Scientist: The target is a bacterial phosphohydrolase: MQTYTGRAFYPLDPRPQDVAIDDIAHALAHLCRYGGHSRFFYSVAEHSLLLARYAAASPDMAPKDAADLALCALLHDASEAYLVDVPRPLKIMLPLYAVMEARVQAAIAARFGLSHGLSGLVRDLDHRILTDERLQLMETPPQPWATDAEPLGVIITGMSPRRAEREFLDEFHRLRWGAR

The starting minibinder is: MTRKELSDYAKEYIADEYRKKLKKAKKKKGKKIRKEFIKIYKEFAKSREKFQKIFAQFEGLTLEEFKELWKKN

Predicted complex (target, then binder):
Amino acid sequence: MQTYTGRAFYPLDPRPQDVAIDDIAHALAHLCRYGGHSRFFYSVAEHSLLLARYAAASPDMAPKDAADLALCALLHDASEAYLVDVPRPLKIMLPLYAVMEARVQAAIAARFGLSHGLSGLVRDLDHRILTDERLQLMETPPQPWATDAEPLGVIITGMSPRRAEREFLDEFHRLRWGAR
Amino acid sequence: MTRKELSDYAKEYIADEYRKKLKKAKKKKGKKIRKEFIKIYKEFAKSREKFQKIFAQFEGLTLEEFKELWKKN
Repeated sequence: MQTYTGRAFYPLDPRPQDVAIDDIAHALAHLCRYGGHSRFFYSVAEHSLLLARYAAASPDMAPKDAADLALCALLHDASEAYLVDVPRPLKIMLPLYAVMEARVQAAIAARFGLSHGLSGLVRDLDHRILTDERLQLMETPPQPWATDAEPLGVIITGMSPRRAEREFLDEFHRLRWGAR
Repeated sequence: MTRKELSDYAKEYIADEYRKKLKKAKKKKGKKIRKEFIKIYKEFAKSREKFQKIFAQFEGLTLEEFKELWKKN
């Protein structure tokens, strides 16, 4: 496929050298979550920004460890820049998608030197923000959910694609400096 | 400022106020924190809509002109 910056990217054979942060930021800022069924536009980039900023502000972590976690959170859905956001019910029915997603995510992690071993903490934050997102973006469901994670307490503004792209790039560069 | 730029500015202006309210509400626990967050999110949704309409009236001003006029109110 040809990316926003004009690079060739091969989803079936992803290479770290073909990954560019400008392509990721641009694509994620234009990809809506919830299939566009939220009350207003909510991008994968804004979702990633909210997680990263929450992680970076963790009072219980050393600044370098918080920056490492925040960078992993910022990029945890970066494979969707190349594979598009697929709703979970459909993703479960597509086992080859999970394999391709893992390969693309591995290439991204190698490209940016992401710490491994933080995936459990990122998954916890990603699960908790679903509560914040449902409360701010969705109508009340006809049946209550069996369980909901404790919300993060973040505000979703519905950033425009241009703003989300700019802020995503700014946050990526800020966290890279902070992780050093 | 365009109507789109004013809409984005209004969202962020109001969001900062409600971020402060959420920080205070984080002292709640269990079902109390969830109920308090729901209340704050509903208030935010109403305030966001109201301020987007108000801010749209400033279309055509520069960012500096808008900030100066808004500070007086």

All structures and binding outcomes here are computer predictions, not measurements.

The first round is Phe37Ile, in the binder's second helix, where the ring rests against target Pro151 and Gly153. What happens?

Colleague: The predicted effect is large and positive, so this becomes the parent sequence. Isoleucine touches the same loop residues. In the binder's first helix, Asp8 gains hydrogen bonds to target Ser160 and Arg163, while Lys11 loses its bond to target Gly158. The smaller side chain may let the whole binder settle differently.

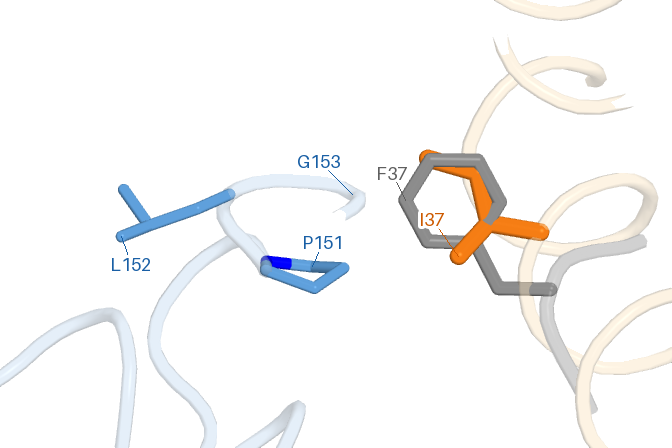
Phe37Ile beside target Pro151, Leu152 and Gly153, with the old side chain gray, the new one orange and target residues blue. Only one of the repeated predictions is pictured each time, with dashes for its possible hydrogen bonds; the text goes by what most predictions agree on, which may be fewer bonds.

Scientist: Next is Tyr41Gln. This second-helix tyrosine hydrogen-bonds to target Asp132 and the backbone of Gly153 and Val154, and lies against Leu135, Gln136 and Ile155.

Colleague: The calculation strongly disfavors it, and no reliable bound arrangement emerges. In this parent sequence, the fit seems to depend on tyrosine's combination of packing and hydrogen bonding.

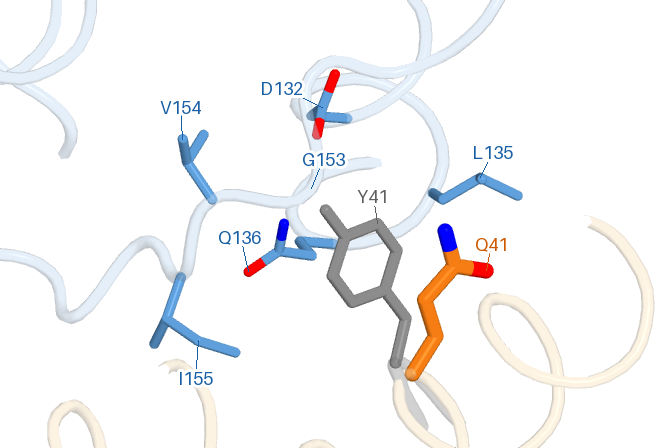
Tyr41Gln overlaid on the parent's pose, near target Asp132, Leu135 and Val154.

Scientist: What about Asp8Met/Arg34Glu? Asp8 holds target Ser160 and Arg163, while Arg34, in the second helix, forms a salt bridge with target Asp148 and bonds to the Ala149 backbone.

Colleague: That pair comes out far behind in the prediction, with no dependable placement. Removing an acid near an arginine and adding one near an aspartate could both hurt, but their effects can't be separated.

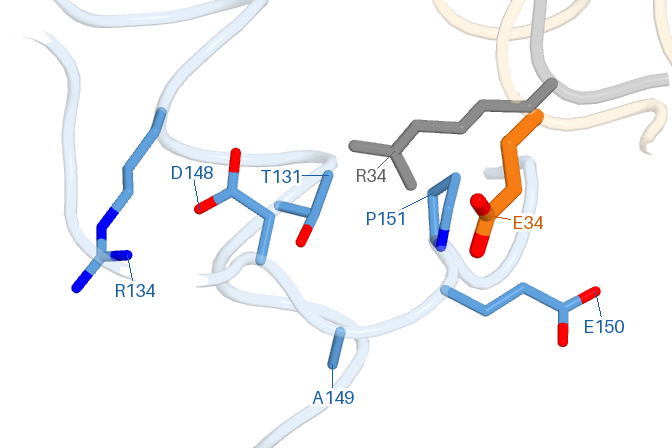
Arg34Glu near target Asp148, Ala149 and Glu150.

Scientist: And Tyr9Glu, where a first-helix tyrosine only grazes target Arg163?

Colleague: The predicted effect is neutral, so the parent sequence stays. Glutamate makes a salt bridge with that arginine and binder Phe44 gains packing, but binder Leu22, Lys26 and Ile37 stop packing against target Gly153. The gains and losses may cancel.

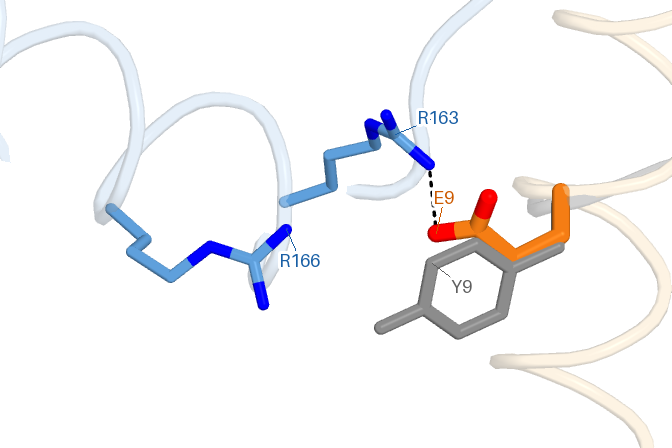
Tyr9Glu with target Arg163 and Arg166.

Scientist: Now Arg19Phe/Tyr41Leu. Arg19, in the first helix, leans on target Ile155, and Tyr41 spans the target's Asp132 helix and Val154 loop.

Colleague: This is expected to reduce affinity sharply, and the binder's position becomes uncertain. Leucine cannot supply tyrosine's side-chain hydrogen bonds, a plausible cause, though Phe19 may contribute.

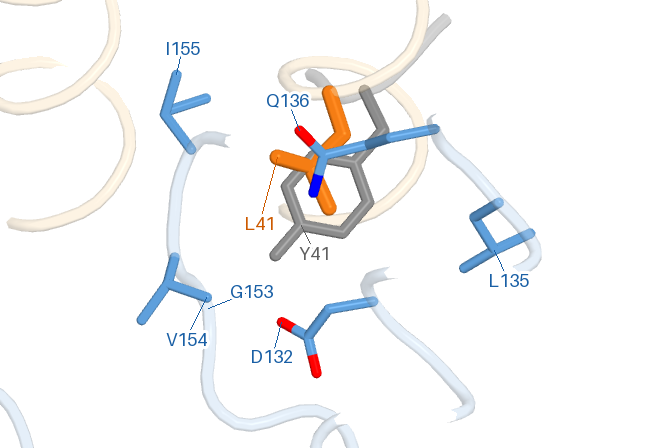
Tyr41Leu overlaid on the parent's pose, near target Asp132, Gln136 and Ile155.

Scientist: How does Arg34Tyr/Phe44Tyr/Arg48Ile fare? Along the second helix, Arg34 pairs with target Asp148, Phe44 touches target Ile155, and Arg48 meets target Phe40 and the Thr157 backbone.

Colleague: It comes out behind in the prediction. Tyr44 adds a hydrogen bond to the target's Ile156 backbone, but Tyr34 trades the salt bridge for packing against target Thr131, and Ile48 finds no lasting partner. Losing the arginines' contacts probably outweighs the gain.

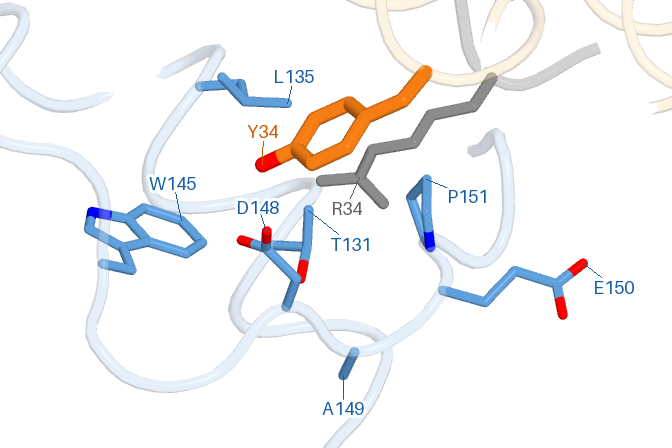
Arg34Tyr among target Thr131, Asp148 and Ala149.

Scientist: Then Asp8Lys alone, replacing the aspartate that bonds to target Ser160 and sits against Arg163.

Colleague: The predicted effect is strongly negative. Lysine puts a positive charge beside that arginine, and binder Tyr41 and Arg48 lose bonds to the target backbone at Gly153 and Thr157. Repulsion may be shifting the binder enough to disturb distant contacts.

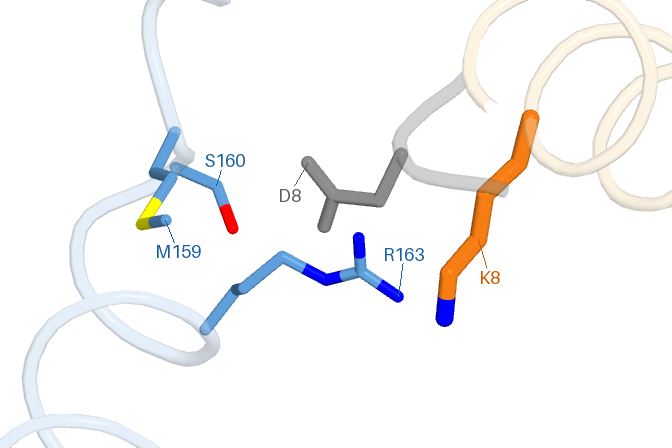
Asp8Lys beside target Met159, Ser160 and Arg163.

Scientist: Consider Tyr9Glu/Lys11Leu/Glu12Tyr, all in the first helix. Tyr9 brushes target Arg163, Lys11 skims target Thr157 and Gly158, and Glu12 lies against target Arg163.

Colleague: It is heavily disfavored by the calculation, which gives no trustworthy complex. Tyr9Glu alone is neutral, so suspicion falls on the other replacements or the combination. Losing the Glu12 acid near the target's arginine is one possible cause.

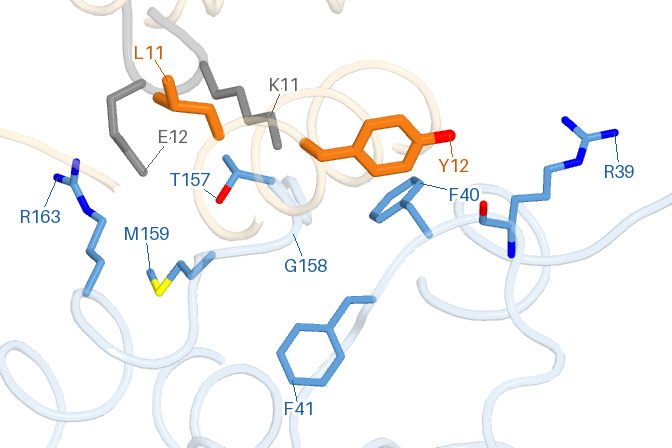
Glu12Tyr and Lys11Leu overlaid on the parent's pose, near target Thr157, Gly158 and Arg163.

Scientist: The next round is Arg34Tyr/Ile37Phe/Ala45Leu. Arg34 holds target Asp148, Ile37 touches target Pro151 and Gly153, and Ala45, on the same helix, has no regular partner.

Colleague: Predicted affinity falls steeply, and the binding geometry is unresolved. This undoes the favorable Phe37Ile and removes the Arg34 salt bridge, both likely costs. The part played by Leu45 is unclear.

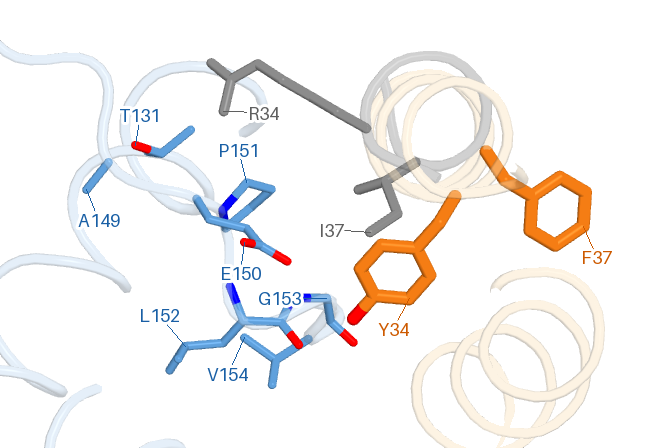
Arg34Tyr and Ile37Phe overlaid on the parent's pose, near target Ala149, Pro151 and Gly153.

Scientist: What of Lys11Tyr/Arg34Trp? The lysine just reaches target Thr157 and Gly158, and the arginine bonds to target Asp148 and Ala149.

Colleague: The predicted effect is negative. Tyr11 rests on target Thr157, and Trp34 spreads over target Thr131 and the loop from Asp148 to Pro151. Broad packing apparently doesn't make up for a positive charge beside this acidic loop, although neither replacement is isolated.

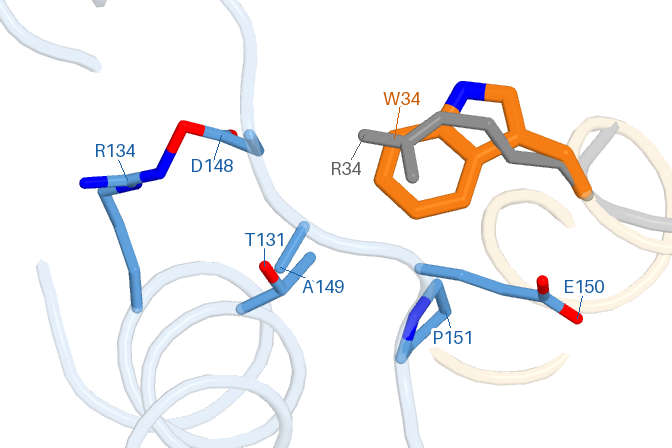
Arg34Trp with target Thr131, Asp148, Glu150 and Pro151.

Scientist: And Arg34Leu/Tyr41Phe/Ile54Lys? Arg34 and Tyr41 bond to target Asp148 and Asp132 respectively, while Ile54, farther along their helix, makes no persistent contact.

Colleague: It falls far behind in the prediction, without a credible docked structure. The arginine's charge and the tyrosine's hydroxyl disappear together, which could explain it, but Lys54 might also unsettle the binder's fold.

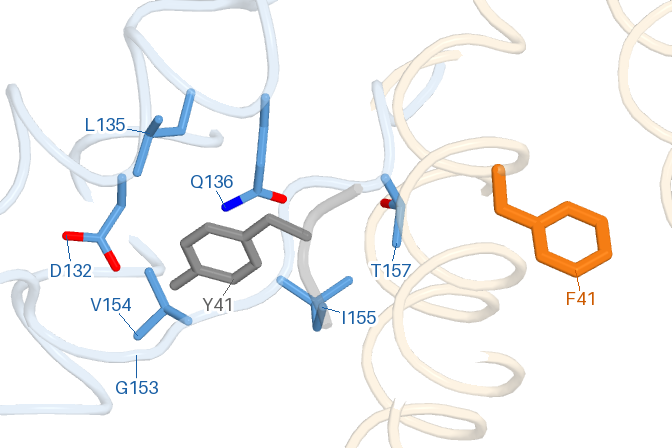
Tyr41Phe overlaid on the parent's pose, near target Asp132, Gly153 and Val154.

Scientist: Now Lys4Glu/Ile33Arg, one in each helix. Neither old residue touches the target consistently.

Colleague: This is expected to enhance affinity greatly, and it becomes the parent sequence. Glu4 lies against target Ser160, and Arg33 forms a salt bridge with target Glu150, despite the like charge of target Arg128 nearby. Extending the interface at both ends probably helps, though neither replacement can take the credit alone.

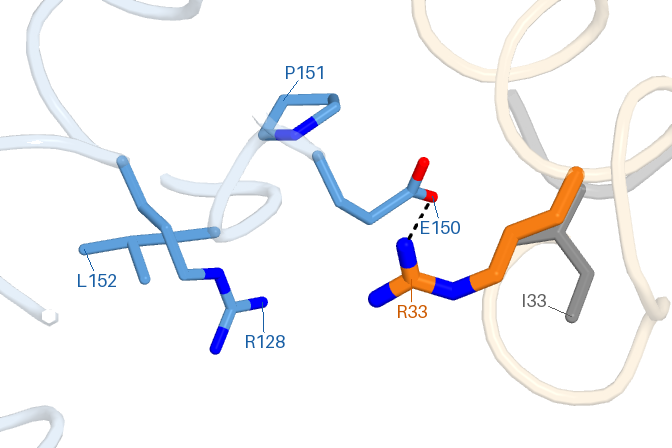
Ile33Arg near target Arg128 and Glu150.

Scientist: Next comes Tyr9Glu/Tyr41Gln/Leu61Glu. Tyr9 and the binder's loop residue Leu61 have no stable target contact here. Tyr41 still bonds to target Asp132 and Val154 and touches Leu135, Gln136 and Ile155.

Colleague: The calculation favors it, and all three enter the parent sequence. Gln41 keeps those hydrogen bonds with less packing, Glu9 forms a salt bridge with target Arg163 as binder Glu12 lets go, and Glu61 stays off the target. Binder Lys42 now meets target Leu135.

Scientist: Yet Tyr41Gln alone is strongly disfavored in the earlier parent sequence.

Colleague: Context evidently matters. Contacts from Glu4, Glu9 and Arg33 may hold the binder where glutamine can make its bonds. Nothing here shows that Gln41 itself is an improvement.

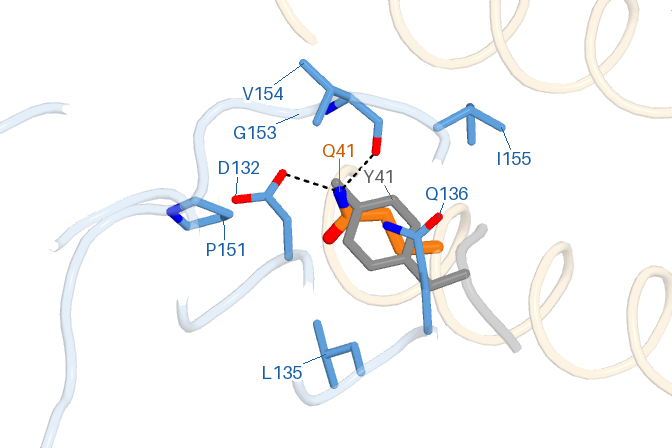
Tyr41Gln among target Asp132, Gln136 and Val154.

Scientist: What does Lys11Leu do alone? The lysine now lies along target Thr157 and bonds to the Gly158 backbone.

Colleague: It comes out about level in the prediction and isn't carried forward. Leucine keeps the Thr157 contact without the hydrogen bond, suggesting that bond adds little.

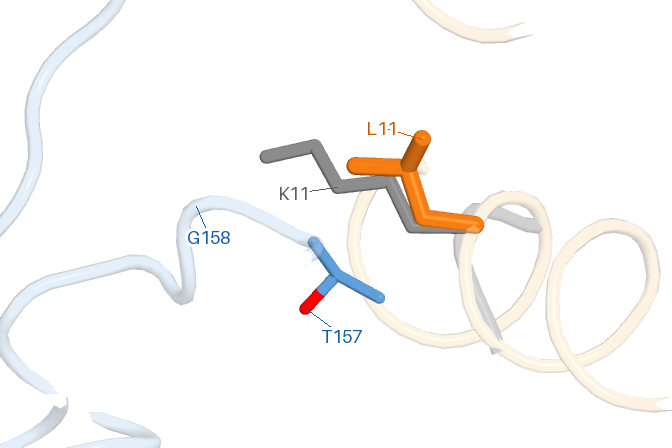
Lys11Leu beside target Thr157 and Gly158.

Scientist: And Ala15Leu/Leu22Gly/Lys26Asn, along the first helix? Ala15 lightly contacts target Ile155 and Thr157, Leu22 covers target Gly153 and Ile155, and Lys26 bonds to that glycine's backbone.

Colleague: The predicted effect is large and negative, leaving no convincing binding mode. Glycine removes packing and can weaken a helix, asparagine has less reach than lysine, and Leu15 may crowd the target loop. Any of these could contribute.

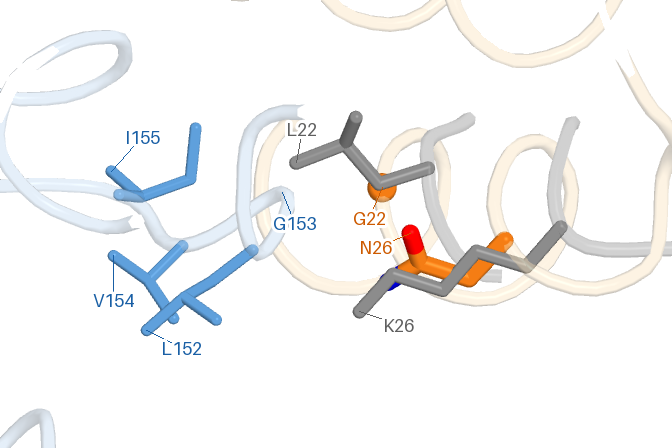
Lys26Asn and Leu22Gly by the target loop from Leu152 to Ile155.

Scientist: How about Glu49Asp? This second-helix glutamate forms a salt bridge with target Arg39.

Colleague: Expected affinity is essentially unchanged, and the parent sequence keeps glutamate. Aspartate makes the same salt bridge, so either length seems to serve.

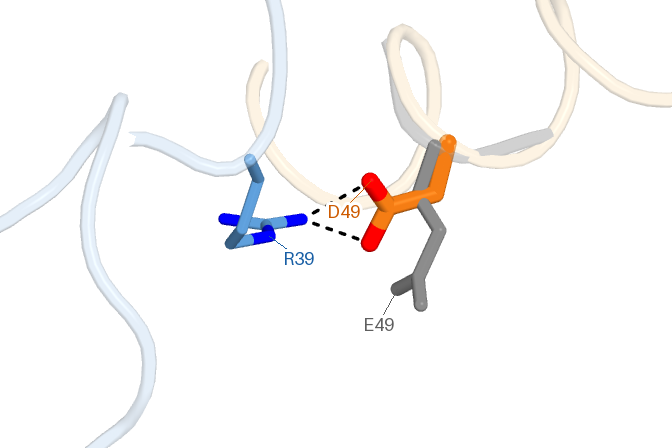
Glu49Asp with target Arg39.

Scientist: Which design is best overall?

Colleague: The one carrying Lys4Glu/Tyr9Glu/Ile33Arg/Phe37Ile/Tyr41Gln/Leu61Glu, which is far ahead of the start in the prediction and has a confidently modelled interface: MTREELSDEAKEYIADEYRKKLKKAKKKKGKKRRKEIIKIQKEFAKSREKFQKIFAQFEGETLEEFKELWKKN

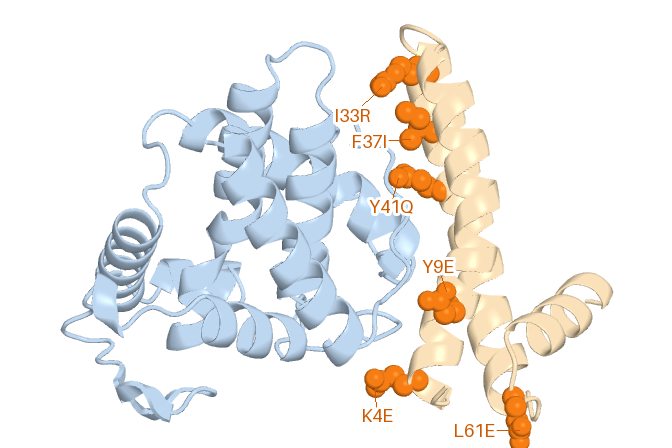
The whole final complex, with the target pale blue, the binder pale orange and side chains that differ from the start as orange spheres.

Scientist: So what does this target want from a binder?

Colleague: The predictions favor packing along the target's loop from Pro151 to Thr157, flanked by complementary charges. Binder Tyr18, Arg19, Leu22 and Phe44 gather around target Ile155, and at binder position 37, isoleucine is much preferred to phenylalanine. Position 41 appears to need a side chain that hydrogen-bonds to target Asp132 and Val154: tyrosine, or glutamine when supported elsewhere.

On one flank, binder Glu4, Asp8 and Glu9 offer acids to the region around target Ser160 and Arg163. On the other, binder Arg33 and Arg34 meet target Glu150 and Asp148. Binder position 11 tolerates leucine, and position 49 takes either acid.

The calculations argue against a positive charge at binder position 8. They also disfavor every variant that replaces Arg34, puts a nonpolar residue at 41, or shortens Leu22 and Lys26, though that evidence comes only from combined replacements.